# Designing a nanobody against a Marinobacterium carrier domain-containing protein

The target is a carrier domain-containing protein from Marinobacterium, possibly just one domain of it.

Target sequence: MNETAKNSEQILAILKRELGNIAPEADLDALEPSLDVREELDIDSFDFVRYIAAVCETLETDVPEQDYIEFSTLERAQRYLLR

Starting nanobody: EVQLQASGGGLVQAGGSLRLSCAASGRTSSIIASAWFRQAPGKEREFVTAILSNGTSGSYTDSVKGRFTISRDNAKNTVYLEMNSLKPEDTAVYYCATQSSLYDSSLGRYVFNDYWGQGTQVTVSS

Predicted starting complex, target first:
């Protein structure tokens, strides 16, 4: 019945696309998924929120503020969004 | 609808200190991040610092690290910028900005909006 499950690869691609819109000079294919994107890409808190907002809009989903920390790495964000 | 009022600017001697305030009104519970930007004459507006509504601060632009501190008083819906060891190069109009998130039931999702205050002038004399 519930069957449109987002797959892990699709979510990662969306995360990388939206992060690239905030940090267009970044080599996102070289970014290790376990590293903190704010530190690795030198993005500020305002840009970090814009990244999360863009992901939420693309996926038509909600992320409450208390869960923003889950977006600190690509790996954590991917895992969070699969739930 | 969030309205922002920045204040606390003025004239100060080099080496001095100022504290800027950004008071928010309206739908303040929707605010998820606040930031300070500045614009010196003849230059583009530049990011200074930001803070999330949960109190976590973001990065600071290099020229202000160790001298400026952002903080938040949620009870007053006010964000502060503490500026110490001021230099003539810090002379600018300082703007506060917020990002808000509200659930739109007609769209079935959250909508994000940016709001900007009018600037407050900071002038640092040598």
């Amino acid at each position: 019945m519930n069957e449109t499950a987002k797959n892990s690869e699709q979510i990662l691609a969306i995360l990388k696309r939206e992060l690239g819109n905030i940090a267009p000079e970044a080599d996102l294919d070289a970014l290790e998924p376990s590293l903190d994107v704010r530190e690795e890409l030198d993005i500020d808190s305002f840009d970090f929120v814009r990244y999360i907002a863009a992901v939420c809009e693309t996926l038509e989903t909600d992320v409450p503020e208390q869960d923003y920390i889950e977006f600190s790495t690509l790996e954590r964000a991917q895992r969070y969004l699969l739930r | 609808e969030v309205q922002l009022q920045a204040s606390g600017g003025g004239l100060v001697q080099a080496g001095g200190s100022l504290r800027l305030s950004c008071a928010a009104s309206g739908r303040t519970s929707s605010i998820i991040a606040s930031a300070w930007f500045r614009q010196a004459p003849g230059k583009e507006r530049e990011f200074v610092t930001a803070i999330l509504s949960n109190g976590t601060s973001g990065s600071y632009t290099d020229s202000v690290k160790g001298r400026f501190t952002i903080s938040r008083d949620n009870a007053k819906n006010t964000v502060y910028l503490e500026m110490n060891s001021l230099k003539p190069e810090d002379t600018a109009v300082y703007y506060c900005a917020t990002q808000s998130s509200l659930y739109d039931s007609s769209l079935g999702r959250y909508v994000f909006n940016d709001y900007w205050g009018q600037g407050t002038q900071v002038t640092v004399s040598s």

The target site comprises the helical residues Ser45, Phe46, Val49, Arg50, Ala53, Cys56, Glu57, Glu65 and Tyr68, with Asp44, Glu60 and Asp62 in loops. Numbering is sequential along each chain and follows no antibody scheme. All structures and binding outcomes here are computed, and none is measured.

Each round modifies the current lead, the best design so far, and is judged against it.

## Round 1: S34N and Y103W

What do S34N and Y103W do to the nanobody's binding?

Prediction: They impair it. CDR1 takes on an amide and CDR3 a larger aromatic group. Neither this variant nor the starting design has a reliable placement on the target, so contacts cannot explain the decline. The starting design remains the current lead.

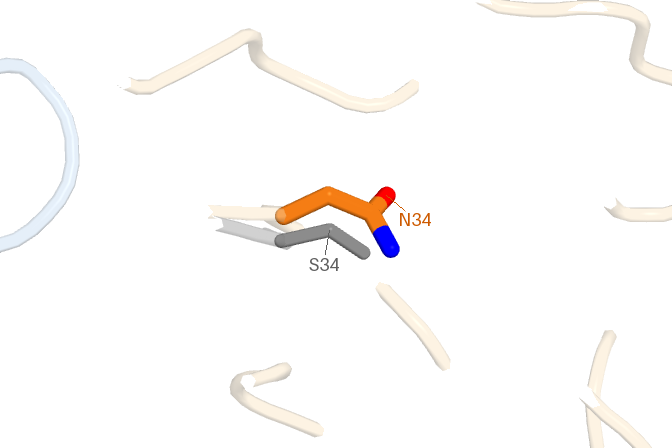
S34N, with the old side chain gray and the new one orange; target residues, blue in the close-ups, are too distant to appear here. Each close-up shows one of several predicted models, with close polar atoms joined by dashes; the discussion ignores those that don't recur across predictions.

## Round 2: Y103Q and Y110F

Which word fits the binding of the Y103Q and Y110F variant: stronger or weaker?

Prediction: Weaker. One CDR3 tyrosine loses its ring and the other its hydroxyl. The binder's placement is still uncertain, leaving the cause unknown, and both substitutions are dropped.

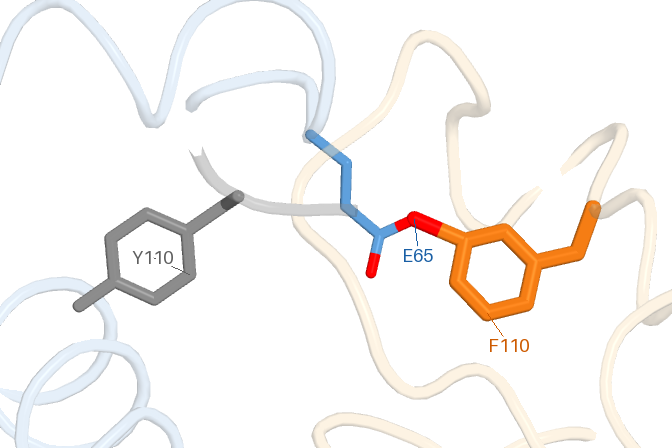
Y110F with target Glu65, the old binder overlaid on the new pose.

## Round 3: Q99L and D114T

Is the effect of Q99L and D114T on affinity enhancing, neutral or detrimental?

Prediction: Enhancing. A defined complex now emerges. In CDR3, Leu99 rests against target Phe46, Val49 and Arg50, and binder Thr114 also meets Phe46. Replacing an amide and a carboxylate with less polar groups probably suits this hydrophobic patch, though neither change is tested alone. Both carry forward.

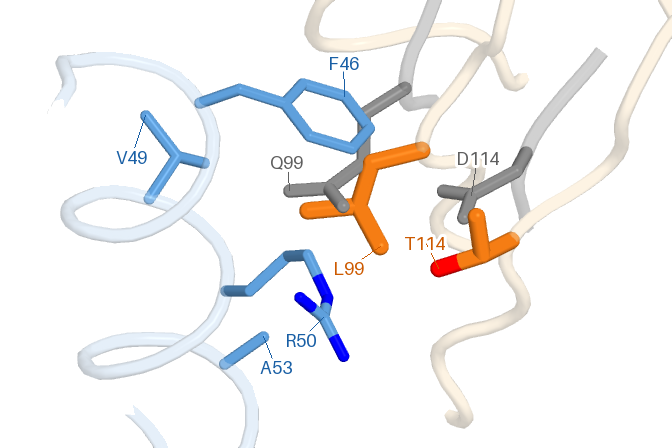
Q99L and D114T with target Phe46, Val49, Arg50 and Ala53.

## Round 4: N54S and S57I

Is there any binding penalty from N54S and S57I?

Prediction: None; they bring a large bonus. In CDR2, Asn54 only grazes target Glu65, whereas Ser54 hydrogen-bonds to it. Binder Thr56 also gains a bond to Glu65 as binder Ser53 loses its own. Small hydroxyl donors seem well suited to this carboxylate. Binder position 57 has no persistent target contact before or after, but could influence the loop's shape. Both substitutions join the current lead.

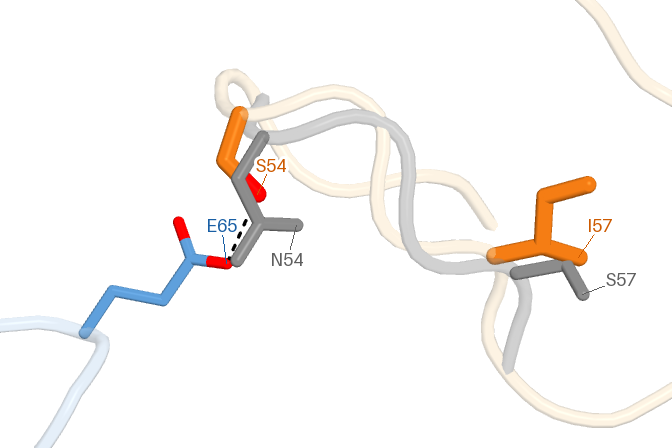
N54S and S57I with target Glu65.

## Round 5: L99E and T114S

Are L99E and T114S a gain-of-affinity pair?

Prediction: No, they reduce affinity. Binder Glu99 still meets target Phe46 and Arg50 but loses Val49. Binder Ser114, lacking threonine's methyl, leaves Phe46 and only brushes Arg50. Binder Ile32 and Ala33 pick up Val49, apparently too little to offset a charge beside the hydrophobic patch and the lost packing. The current lead stands.

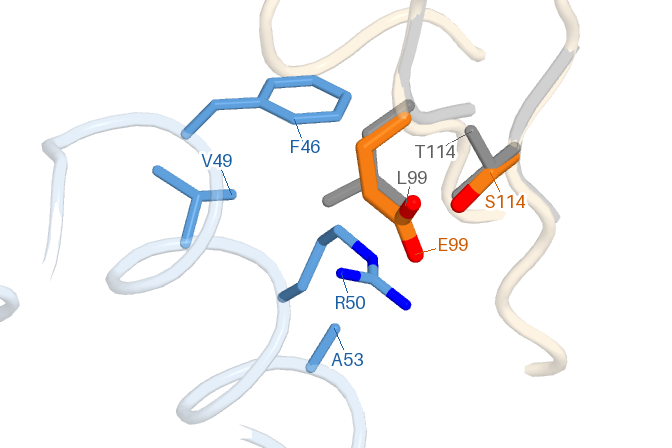
L99E and T114S with target Phe46, Val49, Arg50 and Ala53.

## Round 6: A33Y

What does A33Y do to binding?

Prediction: It impairs binding severely. In CDR1, Ala33 sits against target Phe46. Tyrosine keeps that contact, reaches target Val49 and Ser45, and hydrogen-bonds to Ser45's side chain and backbone. However, binder Thr56 loses its bond to target Glu65, and binder Ser59 its backbone bond to Ser45. The bulky ring probably gains its contacts by displacing CDR2. Alanine stays.

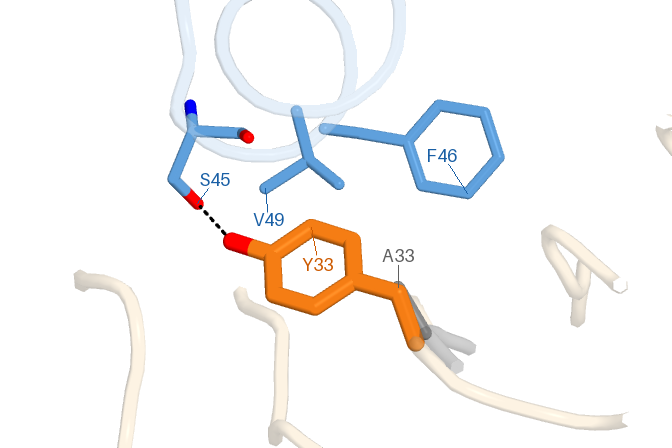
A33Y with target Ser45, Phe46 and Val49.

## Round 7: A33F and S59E

Is binding stronger or weaker with A33F and S59E?

Prediction: Weaker. Like tyrosine, binder Phe33 touches target Ser45, Phe46 and Val49, and the bond from binder Thr56 to target Glu65 again disappears. In CDR2, Glu59 touches Ser45 without serine's backbone bond, while binder Leu99 loses Phe46. Crowding at position 33 is again plausible, although Glu59 may contribute. Neither is kept.

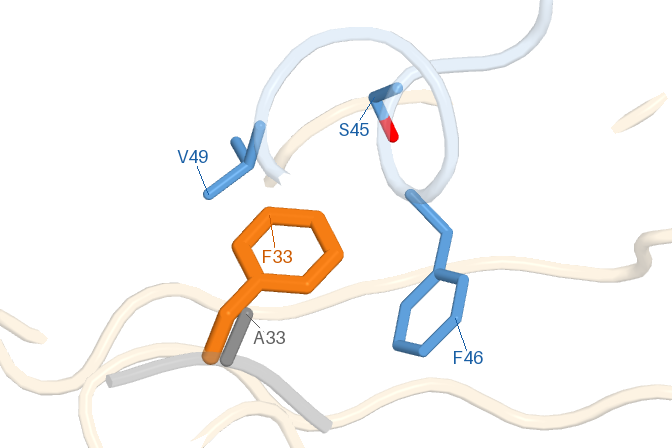
A33F with target Ser45, Phe46 and Val49.

## Round 8: V111T

How should the effect of V111T on affinity be classified: enhancing, neutral or detrimental?

Prediction: About neutral. In CDR3, Val111 skims target Glu57, and the similarly shaped threonine lies against it more fully. Its hydroxyl forms no hydrogen bond with the target, which may explain why little changes. The current lead keeps valine.

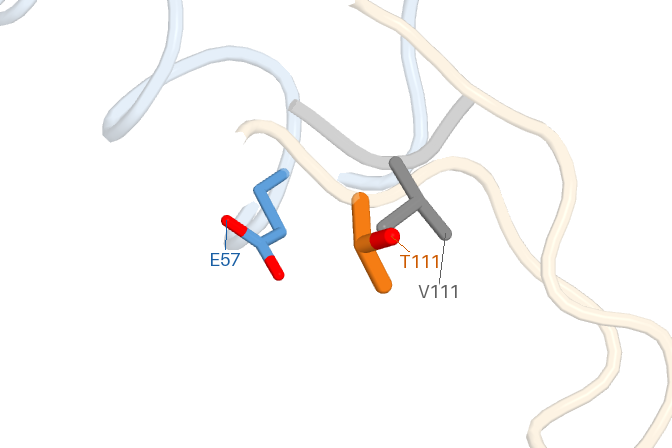
V111T with target Glu57.

## Round 9: S54D and S59N

Do S54D and S59N carry any binding penalty?

Prediction: Yes, a penalty. Binder Asp54 puts a negative charge near target Glu65, where serine offers a hydrogen bond. Binder Leu52 and Thr56 also lose Glu65, although Ser53 regains it. Binder Asn59 keeps the backbone bond to target Ser45 and adds further hydrogen bonds there, but charge repulsion probably outweighs them. The pair is discarded.

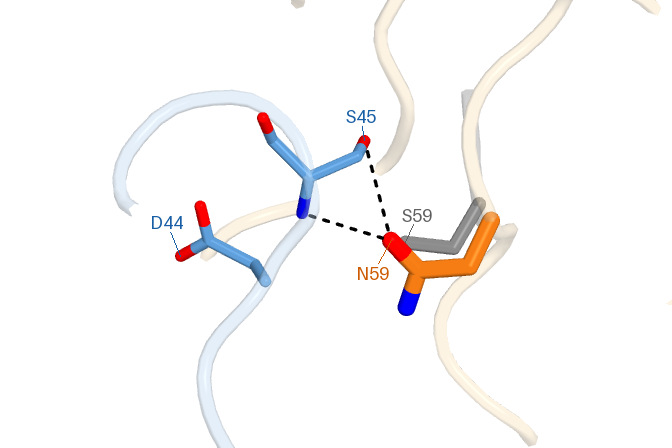
S59N with target Asp44 and Ser45.

## Round 10: S54N and T114D

Are S54N and T114D gain-of-affinity substitutions?

Prediction: No, together they reduce affinity sharply. Both restore starting residues. Binder Asn54 touches target Glu65, with a backbone bond replacing serine's side-chain bond. Binder Asp114 forms a salt bridge with target Arg50 but gives up Phe46, as does binder Ala97. The salt bridge seems a poor exchange for that packing, though the two substitutions' effects cannot be separated. Neither carries forward.

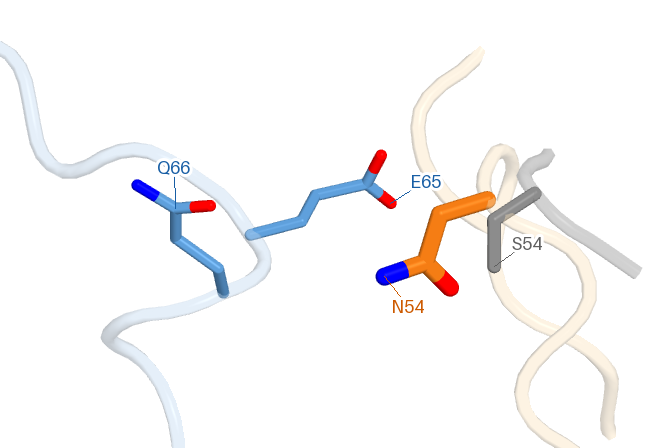
S54N with target Glu65 and Gln66.

## Round 11: G58L and R109K

How do G58L and R109K affect binding?

Prediction: They enhance it. In CDR2, Gly58 scarcely reaches target Ser45, while leucine supplies a side chain to lean on it. In CDR3, Lys109 preserves arginine's contact with target Glu60. Binder Val111 settles against target Glu57, and binder Ser59 now bonds to Ser45 through its side chain instead of its backbone. Fuller packing may explain the joint gain. Both enter the current lead.

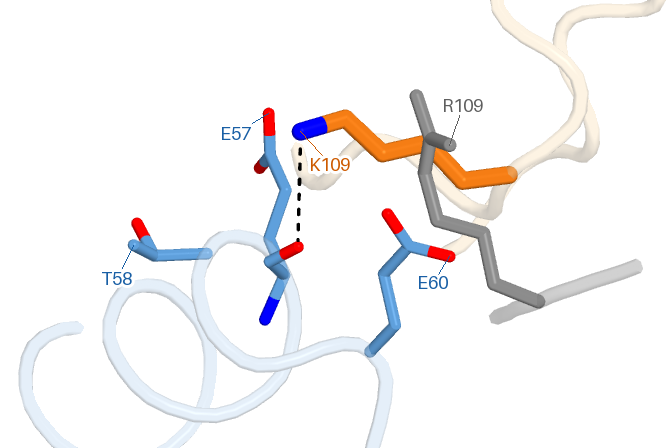
R109K with target Glu57, Thr58 and Glu60.

## Round 12: L52F and F112L

Which describes binding with L52F and F112L: stronger or weaker?

Prediction: Much weaker. In CDR2, Phe52 keeps leucine's contacts with target Glu65 and Tyr68 and adds Val49. In CDR3, Phe112 lies on target Ala53 and Glu57, with a backbone bond to the latter, whereas Leu112 meets only Arg50. Binder Ala33 loses target Phe46, framework Phe47 shifts from Phe46 to target Ser45, and binder Lys109 loses target Glu60. The pair appears to unseat the wider interface and is dropped.

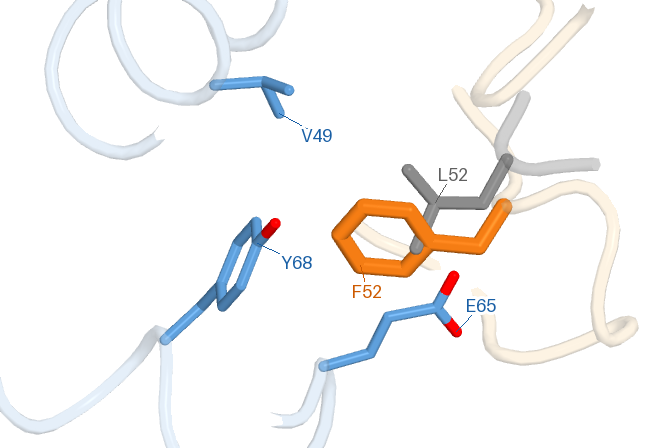
L52F with target Val49, Glu65 and Tyr68.

## Round 13: S34W and A97V

Are S34W and A97V enhancing, neutral or detrimental to affinity?

Prediction: Roughly neutral. CDR1 position 34 only grazes target Phe46 as either serine or tryptophan, and Val97 in CDR3 touches that ring as alanine does. The added bulk seems to find nothing new to grip, and the current lead is unchanged.

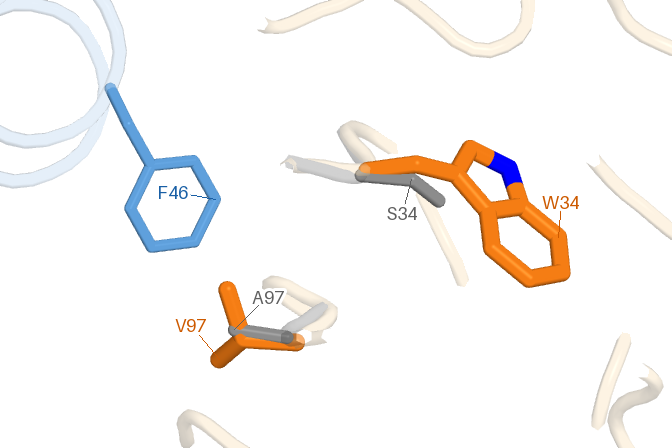
A97V and S34W with target Phe46.

## Round 14: S59W and F112Y

Any binding penalty from S59W and F112Y?

Prediction: Yes, a heavy one. Binder Trp59 trades the hydrogen bond to target Ser45 for packing against Arg38, Ser45 and Phe48. Binder Tyr112 loses target Glu57 and merely brushes Arg50 and Ala53. Framework Phe37 and Phe47 leave target Phe46, gaining Asp44 and Ser45 respectively, and binder Thr56 loses its bond to target Glu65. Either enlarged side chain could be pushing the binder out of position. Neither is retained.

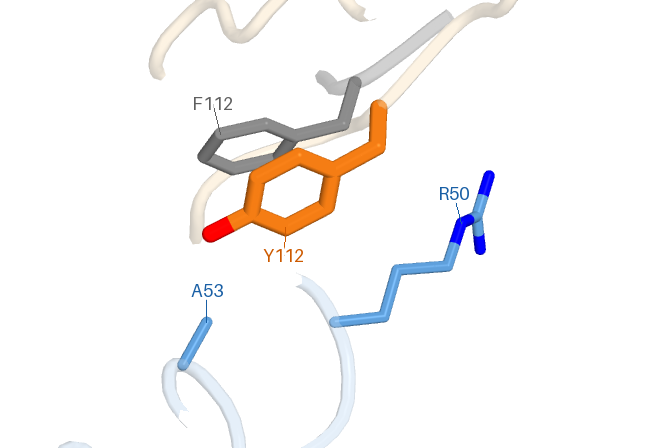
F112Y with target Arg50 and Ala53, the old binder overlaid on the new pose.

## Round 15: L52P and S54I

Do L52P and S54I yield a gain in affinity?

Prediction: No, affinity falls steeply. In the current lead, Leu52 lies against target Glu65 and Tyr68, and binder Ser54 bonds to Glu65. The variant cannot be placed reliably, so its contacts are unknown. Proline may distort CDR2, and isoleucine has no hydroxyl to offer. Both are set aside.

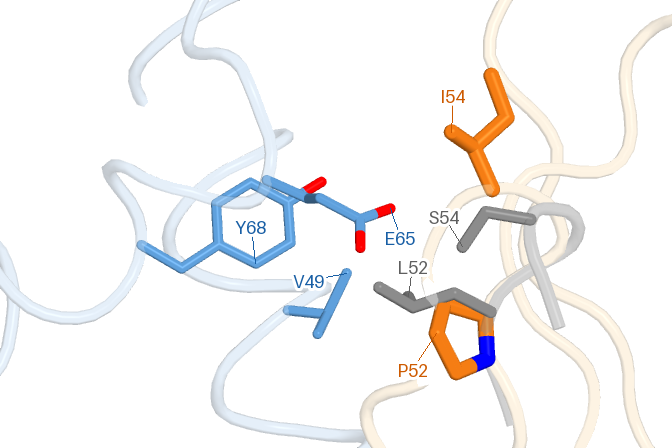
L52P and S54I with target Val49, Glu65 and Tyr68, the variant overlaid on the earlier design's pose.

## Round 16: Y110K

What does Y110K do to the nanobody's binding?

Prediction: It enhances binding. In CDR3, Tyr110 makes only glancing contact with target Glu57, whereas Lys110 forms a salt bridge with target Asp62. A flexible, positively charged side chain probably complements this acidic loop better than the ring does. The substitution is kept.

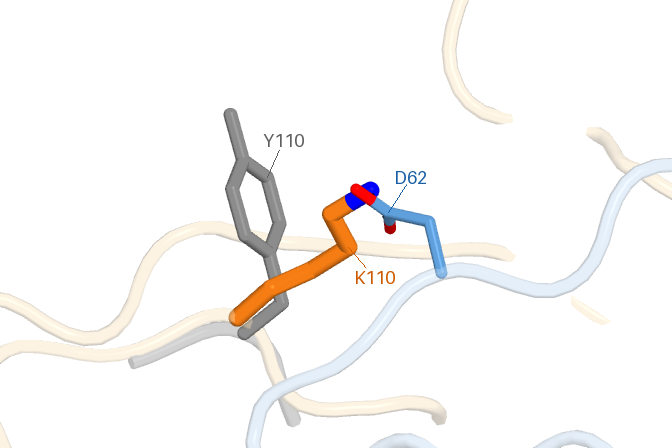
Y110K with target Asp62.

## What the target wants from a binder

The best design overall combines N54S, S57I, G58L, Q99L, R109K, Y110K and D114T. It has a well-defined modelled interface and is predicted to bind far better than the starting nanobody.

Final sequence: EVQLQASGGGLVQAGGSLRLSCAASGRTSSIIASAWFRQAPGKEREFVTAILSSGTILSYTDSVKGRFTISRDNAKNTVYLEMNSLKPEDTAVYYCATLSSLYDSSLGKKVFNTYWGQGTQVTVSS

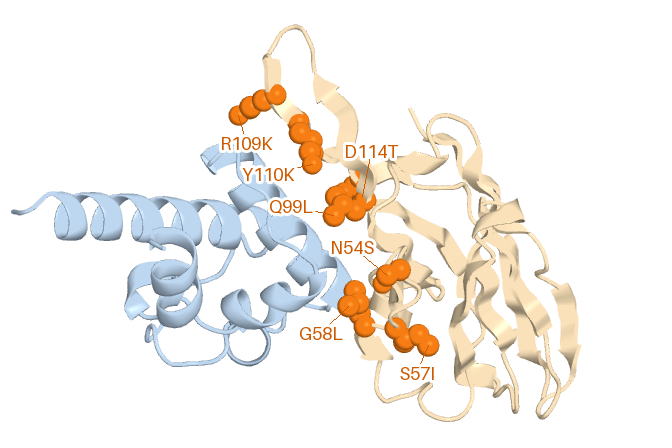
The whole final complex, with the target pale blue, the binder pale orange and side chains that differ from the start as orange spheres.

The predictions favor a largely nonpolar cradle for target Phe46, built from binder Ala33, Ala35, Phe37, Phe47, Ala50, Ala97, Leu99 and Thr114. Position 33 does best small, 99 hydrophobic, and 114 as a threonine that also hydrogen-bonds to target Arg50.

In CDR2, they favor small hydroxyl donors at 54 and 56 for target Glu65 and at 59 for target Ser45, supported by leucines at 52 and 58. In CDR3, they favor Phe112 against target Ala53, Cys56 and Glu57, Lys109 beside target Glu60 and the Glu57 backbone, and Lys110 paired with target Asp62. Binder positions 34, 97 and 111 show some tolerance.

The predictions disfavor aromatic rings at binder position 33, acidic residues at 54, 99 and 114, and the replacements tried at 52, 59 and 112, although most of that evidence comes from paired substitutions. Extra local contacts are not expected to help when they cost the binder its hold on target Phe46 or Glu65.